A site made largely of β-strands offers an antibody a difficult mix: small hydrophobic side chains that need close cover sit beside charged and polar groups that need partners once water is displaced. The target here was the ATP synthase epsilon chain from Planctomycetota, and the binder was an antibody Fv. All structures and outcomes were computed, not measured, with each effect judged by comparing predicted interfaces.

Target: MAQSKGIELVVVTPERQVLSQTVHSVVIPAHDGELGVLPGRASLMCELGIGQLRYSDAAGEHRLFIDGGFAQVHQNSVAVLTTRALSSGEITDDLIRGEESAESGAAARPAAQRQLAHRRVSVMRALRPTRR

Starting Fv: VH: QVQLVQSGAEVKKPGSSVKVSCKAFGGSISDLYLSWVRQAPGQGLEWMGRIIPLIGITNYAQKFQGRVTLIADKSTNTAYMELSSLRSEDTAVYYCAGTLIGDSWTGLTIWGQGTMVTVSS VL: DIQMTQSPSSLSASVGDRVTITCRASQGISDFLAWYQQKPEKAPKSLIYAADTLQSGVPSRFSGSGSGTDFTLTISSLQPEDFATYYCQQLSSVPRTFGGGTKVEIK

This is the structural model for those sequences.
């Protein structure tokens, strides 16, 4: 029973609630690595990096692009607060090209900013739908 | 164990608003996942919305979007449901119901006694 | 939104009968399904969560099954106190919609 509990997953941007769903598992892209969330976990607040939020339900595994932010994990409740959350289908060639232009322009900026721009492109490319 | 006690019955005119209270006893409202559910006479249960006070999240059914507001007041340990622009179709018993935040996946295990709201011309 | 179709809308049964109520979701909800019992002029009472797990204090004559889209509530031997209306609710996503209900009446 404990291992089959549900997790309340809510993903929010300043503009909208992107996802509000009960799921079986969640892996969040913490600032310094991935963090799996299992039922019964004690409360924590964690800073998010740029990465994939992964979660699973009966239909399989799902993934969202997450552009930093924070996650609050409280027992079987996970709230992800991020500036941007995009599904695989929302990541288009035009969007990636826009991020690539920002990456090139970031070359005149501090190394940390260039790393973030590069990271966004890398994660978005990894989330692209497979060719049809 | 947490108990939810609701405010008394109300009779309202069309076009007015109603605010139903739901006070928690035996626990903090901040530890709850709270939903509001209504039931018109002789009809089934209708989910109106939910509030998760701990993280400040509300969601409303599309039917009620723009007319319903859910509020949690931690200082009085009381939740409120306000429904505006009342019509005769809003005549119903209104329930607050919930569970502990970590158990939201188990459904609504704690129910208030219900509040009858009658909208008559 | 996920639609929950519950059937039958009503049924008549005798004490001792086996009663089966079904609930169908318009899209997959895993096992995130709860069942409630409501008696006239009373608030609903939670019976089952996760499609098949009885809430504390619920008699063993109640059972649930299913996953995905098709779910069943069974009362193995109906008792006088079981005459009530039964509702399913999906808990997978918001809005957390209810089925239309099944009224179980004494014959």
């Amino acid at each position: 029973m404990a291992q089959s509990k549900g997790i309340e997953l809510v993903v929010v941007t300043p503009e909208r609630q992107v996802l509000s769903q009960t799921v079986h598992s969640v892996v969040i892209p913490a600032h310094d690595g991935e963090l799996g969330v299992l039922p019964g976990r004690a409360s924590l607040m964690c800073e998010l990096g740029i990465g994939q939020l992964r979660y699973s339900d009966a239909a399989g595994e799902h993934r969202l692009f997450i552009d930093g932010g924070f996650a609050q994990v409280h027992q079987n409740s996970v709230a992800v607060l991020t500036t941007r959350a995009l599904s695989s289908g929302e990541i288009t060639d035009d969007l990636i090209r826009g991020e690539e232009s920002a990456e090139s322009g970031a070359a005149a900026r501090p190394a940390a900013q260039r790393q973030l721009a590069h990271r966004r492109v890398s994660v978005m490319r990894a989330l692209r739908p497979t060719r049809r | 164990q947490v108990q939810l006690v609701q405010s008394g019955a109300e009779v309202k005119k069309p076009g007015s608003s109603v605010k139903v209270s739901c006070k928690a006893f035996g626990g903090s409202i901040s530890d709850l996942y709270l939903s509001w559910v209504r039931q018109a006479p002789g009809q089934g249960l209708e989910w109106m919305g939910r509030i998760i006070p701990l993280i400040g999240i509300t969601n409303y059914a599309q039917k009620f979007q723009g007319r319903v507001t859910l509020i949690a007041d931690k200082s009085t340990n009381t939740a409120y449901m306000e429904l505006s622009s009342l019509r005769s179709e809003d005549t119903a018993v209104y329930y607050c119901a919930g569970t502990l935040i970590g158990d939201s996946w188990t459904g609504l295990t704690i129910w208030g006694q219900g509040t009858m709201v009658t909208v008559s011309s | 939104d996920i639609q929950m179709t519950q059937s039958p809308s009503s049924l008549s049964a005798s004490v001792g009968d086996r009663v089966t109520i079904t609930c169908r979701a318009s899209q997959g909800i895993s096992d995130f399904l709860a069942w409630y019992q409501q008696k006239p002029e009373k608030a609903p009472k939670s019976l089952i969560y996760a499609a098949d797990t009885l809430q504390s204090g619920v008699p063993s004559r109640f059972s649930g099954s299913g996953s995905g889209t098709d779910f069943t509530l069974t009362i193995s031997s109906l008792q006088p106190e079981d005459f009530a209306t039964y509702y399913c609710q999906q808990l997978s996503s918001v809005p957390r919609t209810f089925g239309g209900g099944t009224k179980v009446e004494i014959k």

HC and LC mark the antibody's heavy and light chains, each numbered sequentially, and unprefixed residues belong to the target. Each trial was compared with the template, meaning the best design up to that point.

Trial 1 was HC W105R, replacing a CDR-H3 tryptophan that lay against K5 and G6. By the model, the variant was far less likely to bind. It could not be placed reliably on the target. Glycine leaves backbone exposed for a flat ring to cover, and arginine probably did that poorly while bringing positive charge near K5.

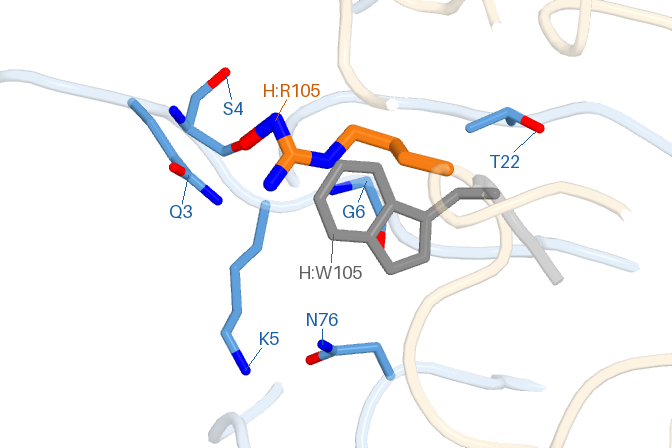
HC W105R near K5 and G6, with the old side chain gray, the new one orange and target residues blue. Each close-up shows one of several predicted models, with close polar atoms joined by dashes; the text goes by what most predictions agree on, which may be fewer bonds.

Trial 2 made LC S30R/S92I. LC S30 hydrogen-bonded to H24 and touched A58, while LC S92 shared a backbone hydrogen bond with T22. A much weaker binder was expected. Its position was uncertain, but two larger side chains may have crowded this strand edge.

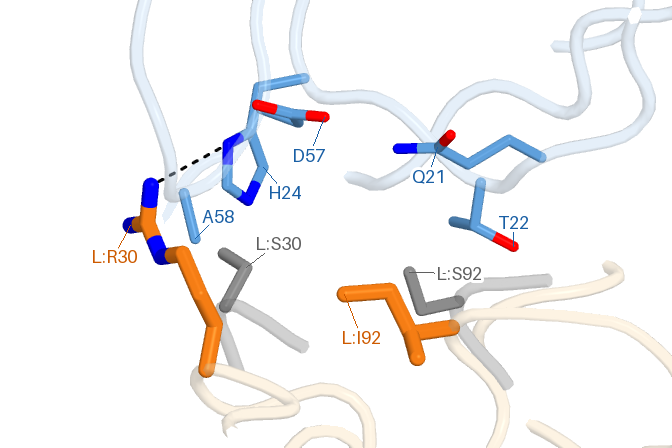
LC S30R/S92I beside T22, H24 and A58.

Trial 3, HC W105F, again changed the ring over K5 and G6. Binding became less likely in the model, though the drop was smaller than with arginine. No dependable complex emerged. Phenylalanine presumably supplied only part of what the broader indole did.

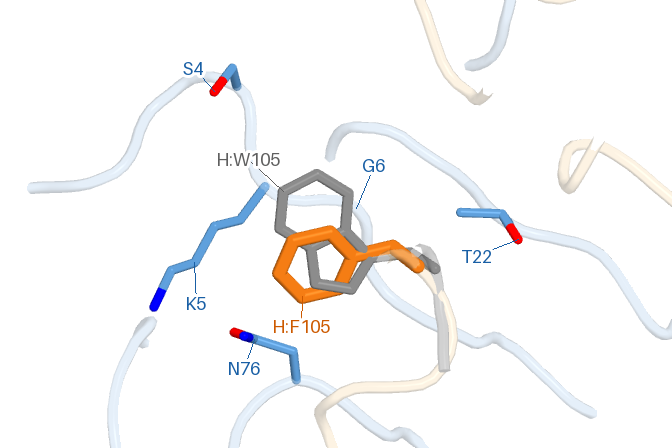
HC W105F next to K5 and G6.

In trial 4, HC G102H/W105T altered that same tryptophan and a glycine whose backbone hydrogen-bonded to N76. The pair was predicted to bind far more weakly. The binding geometry was unresolved. Losing the indole would fit the earlier results, although histidine may also have disturbed the loop.

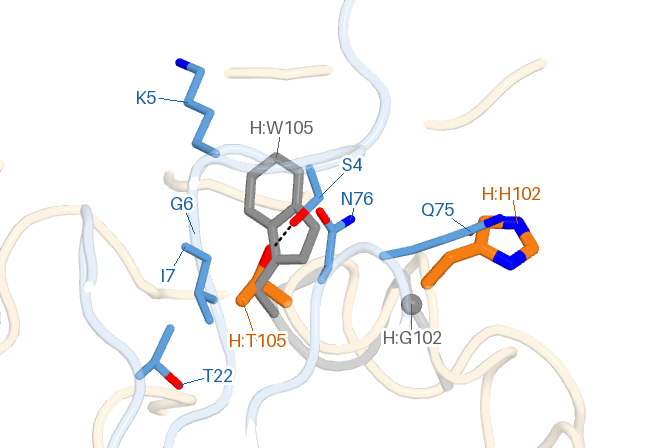
HC G102H/W105T with K5, G6, Q75 and N76.

Trial 5 combined HC I55L with LC F32W. The isoleucine rested on A79, and the phenylalanine covered G6, T22, V23 and H24. The model found binding about as likely as before, so the template stayed. Tryptophan covered the same residues, leucine only grazed Q72 and A79, and LC S30 lost its bond to H24. Small gains and losses may have cancelled.

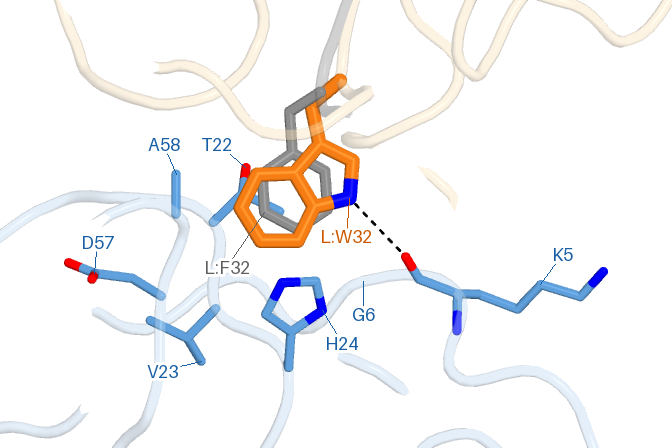
LC F32W among G6, T22, V23 and H24.

Trial 6, HC Y33L/I57D, changed the residues touching E8 and V10, respectively. This was expected to be a weaker binder. Without a trustworthy structure the cause is a guess, but aspartate is a poor neighbor for valine, and the lost tyrosine ring could also have mattered.

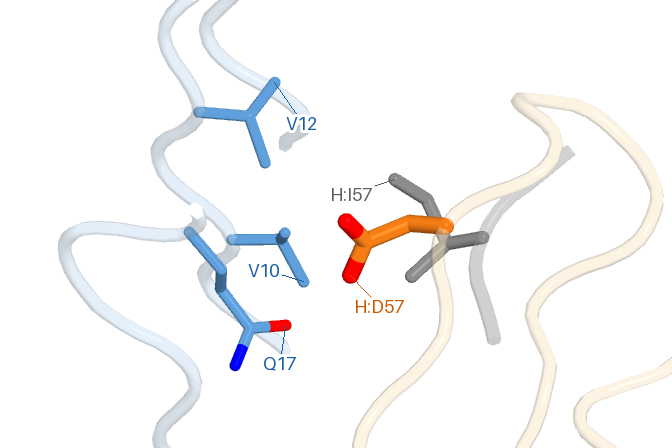
HC I57D near V10, V12 and Q17.

Trial 7 was HC I101L/D103R. The isoleucine contacted H74, whereas the aspartate had no consistent partner on the target. The modelled likelihood of binding fell. No reliable placement was found, so contacts could not explain it, though reversing a charge might have unsettled CDR-H3.

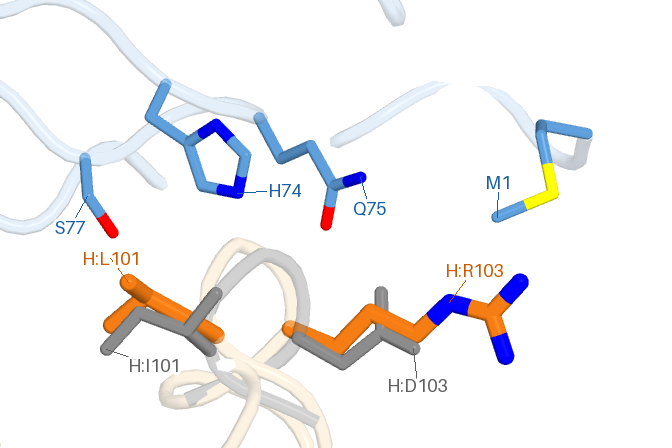
HC I101L/D103R with H74, Q75 and S77.

Trial 8 made LC S93Y, at a CDR-L3 serine that only brushed S20 and Q21. The result was expected to be a stronger binder and became the template. Tyrosine lay against Q21, probably filling space that serine could not reach. As the only edit, it could take the credit.

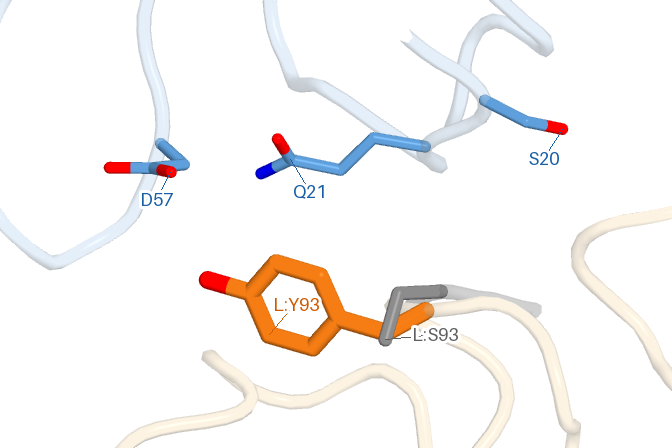
LC S93Y beside S20 and Q21.

Trial 9 paired HC G102M, at the glycine bonded to N76, with LC Y49R, at a framework tyrosine just within reach of Q3. The model rated it less likely to bind. Methionine kept the N76 bond and added packing and a backbone bond with Q75, while arginine found no steady partner. Elsewhere, hydrogen bonds from HC S104 to E8 and LC T53 to Q3 disappeared, perhaps outweighing the local gain.

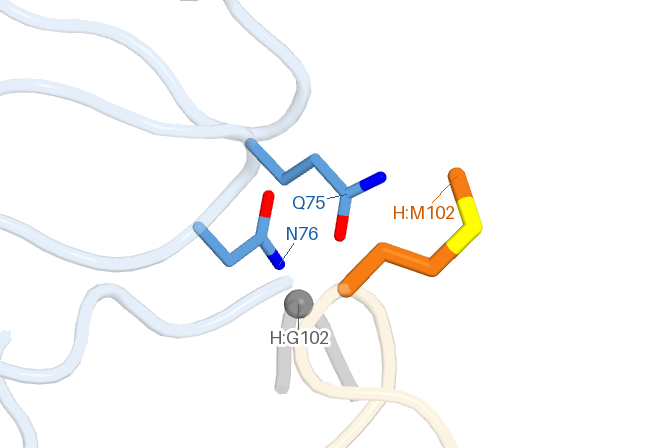
HC G102M next to Q75 and N76.

Trial 10, HC I55M/LC F32N, changed the contact with A79 and the ring spanning G6 and T22 through H24. Predicted binding weakened sharply. The model settled on no clear arrangement. A small polar asparagine seems ill suited to that broad patch, though methionine's share is unknown.

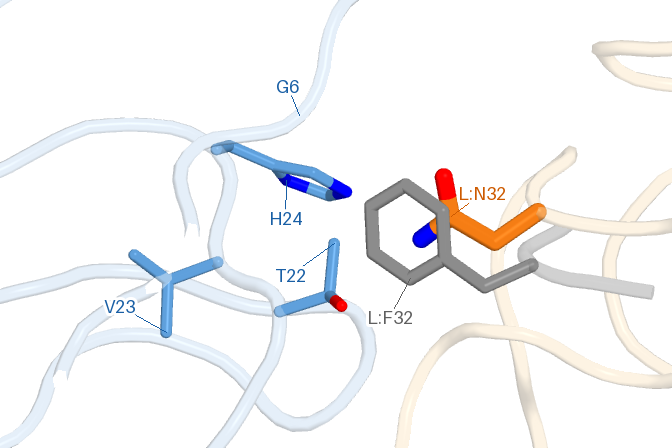
LC F32N with G6, T22, V23 and H24.

Trial 11 made HC L54F/I101L. In this template HC L54 touched H74, and HC I101 only skimmed H74 and S77. The variant was more likely to bind, by the model, and both edits were kept. Phenylalanine reached Q72 as well as H74, and leucine settled against S77, although the LC T53 bond to Q3 was lost. Fuller coverage of these strands probably helped. HC I101L was evidently acceptable here, which casts suspicion on HC D103R in trial 7.

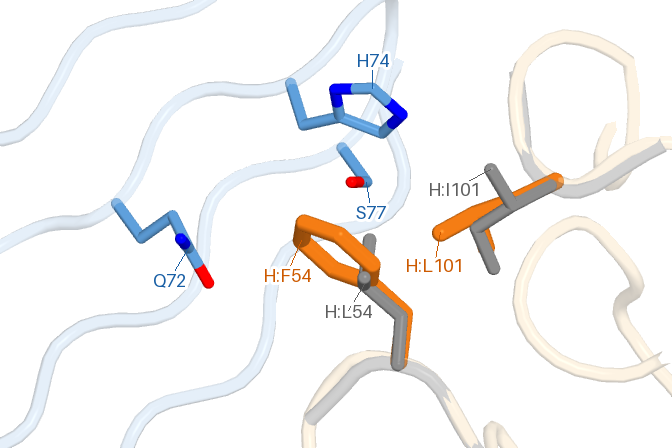
HC L54F/I101L by Q72, H74 and S77.

Trial 12 was HC R50L/LC F32I. The arginine had begun with a salt bridge to E8 and a hydrogen bond to S20, and the phenylalanine still covered the patch around T22. The expectation was a far weaker binder. No credible complex was produced. Removing a polar anchor, removing an aromatic face, or both could account for it.

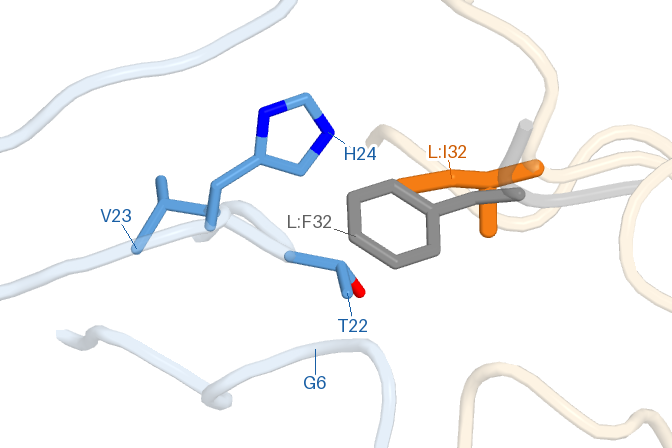
LC F32I facing G6, T22, V23 and H24.

Trial 13 joined HC I55W with LC G28K. The isoleucine now touched V10 and A79, and the glycine had no regular contact. Predicted binding strengthened, and this became the template. Tryptophan hydrogen-bonded to Q72 and spread across Q72, H74, S77, V78 and A79, while lysine found no lasting partner. HC D31 gained a bond to Q75, HC Y33 regained contact with E8, and HC R50 traded its E8 salt bridge for a bond to Q17. The indole's reach is the likeliest explanation, though it was never tested alone.

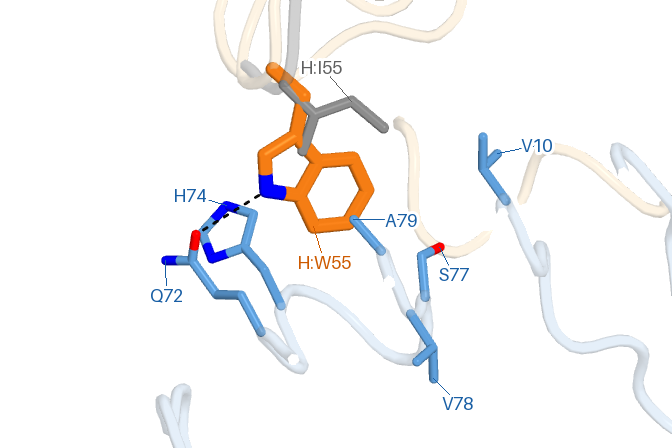
HC I55W with Q72, H74, S77, V78 and A79.

Trial 14 made HC I57L/LC F32W, changing the isoleucine on V10 and the phenylalanine over G6 and T22 through H24. The model judged binding more likely, and both edits carried forward. Leucine reached V12 as well as V10. Tryptophan kept the old contacts, added K5 and hydrogen-bonded to the S4 backbone. It had made neither addition in trial 5, so its value may depend on the surrounding residues.

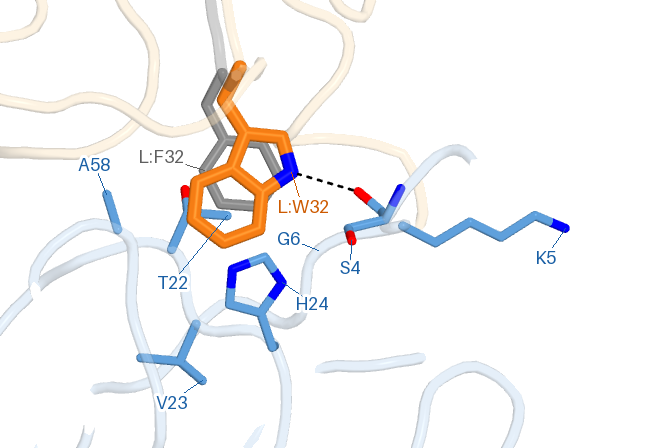
LC F32W near S4, K5, G6 and T22 through H24.

Trial 15, HC L57I/L101Y, replaced the leucine on V10 and V12 and the leucine on S77. It was expected to bind more weakly than the template. Isoleucine gave up V12, while tyrosine touched H74, Q75 and S77. HC Y33 bonded to S77, HC N59 bonded to Q17, and HC R50 returned from Q17 to E8, but HC D31 lost Q75 and HC F54 lost Q72. The tyrosine may have displaced its neighbors, or the lost V12 contact may have been decisive.

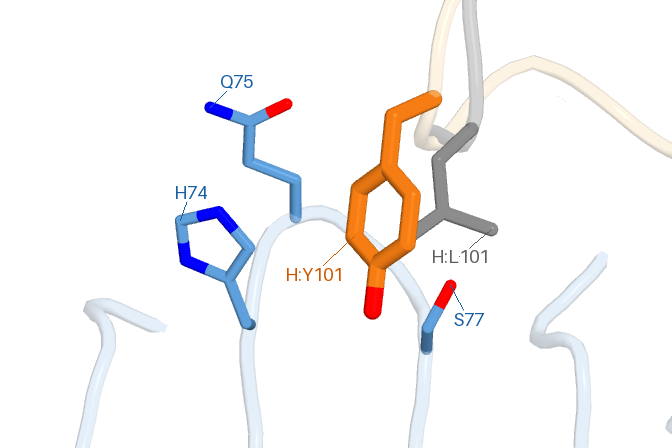
HC L101Y among H74, Q75 and S77.

The best design was therefore the trial 14 template, carrying HC L54F/I55W/I57L/I101L and LC G28K/F32W/S93Y. It had a confidently modelled interface, in which LC K28 now touched A58, and was predicted to be a far stronger binder than the start.

Final Fv: VH: QVQLVQSGAEVKKPGSSVKVSCKAFGGSISDLYLSWVRQAPGQGLEWMGRIIPFWGLTNYAQKFQGRVTLIADKSTNTAYMELSSLRSEDTAVYYCAGTLLGDSWTGLTIWGQGTMVTVSS VL: DIQMTQSPSSLSASVGDRVTITCRASQKISDWLAWYQQKPEKAPKSLIYAADTLQSGVPSRFSGSGSGTDFTLTISSLQPEDFATYYCQQLSYVPRTFGGGTKVEIK

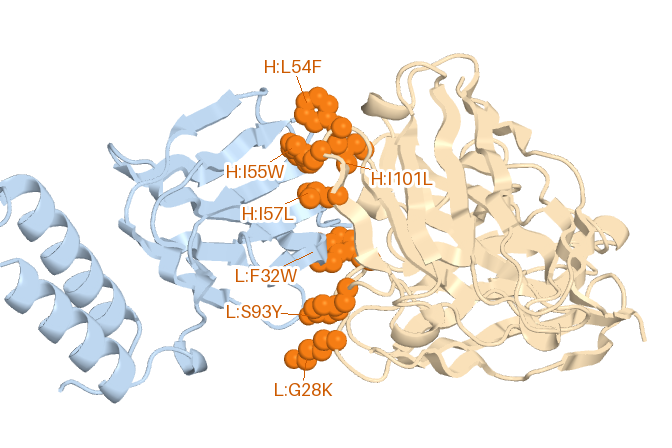
The final complex, with the target pale blue, the binder pale orange and side chains that differ from the start as orange spheres.

The predictions favored broad aromatic cover for this target. The single-edit evidence supported tryptophan at HC 105 over K5 and G6, and tyrosine at LC 93 against Q21. Paired edits supported phenylalanine and tryptophan at HC 54 and 55 across the strands from Q72 to A79, a large ring at LC 32, and leucines at HC 57 (V10, V12) and HC 101 (S77).

The favored designs also kept their polar anchors: LC R96 and HC S104 at E8, the backbones of LC 91 and 92 at T22, HC R50 at S20, and the HC G102 backbone at N76. The predictions argued against shrinking or charging HC 105. More tentatively, since these edits came in pairs, they discouraged removing the LC 32 ring, placing acid beside V10, making HC 50 hydrophobic, reversing the charge at HC 103, or enlarging HC 102, LC 30 or LC 92. Added bulk tended to pay when it reached uncovered surface and left the neighboring contacts largely in place.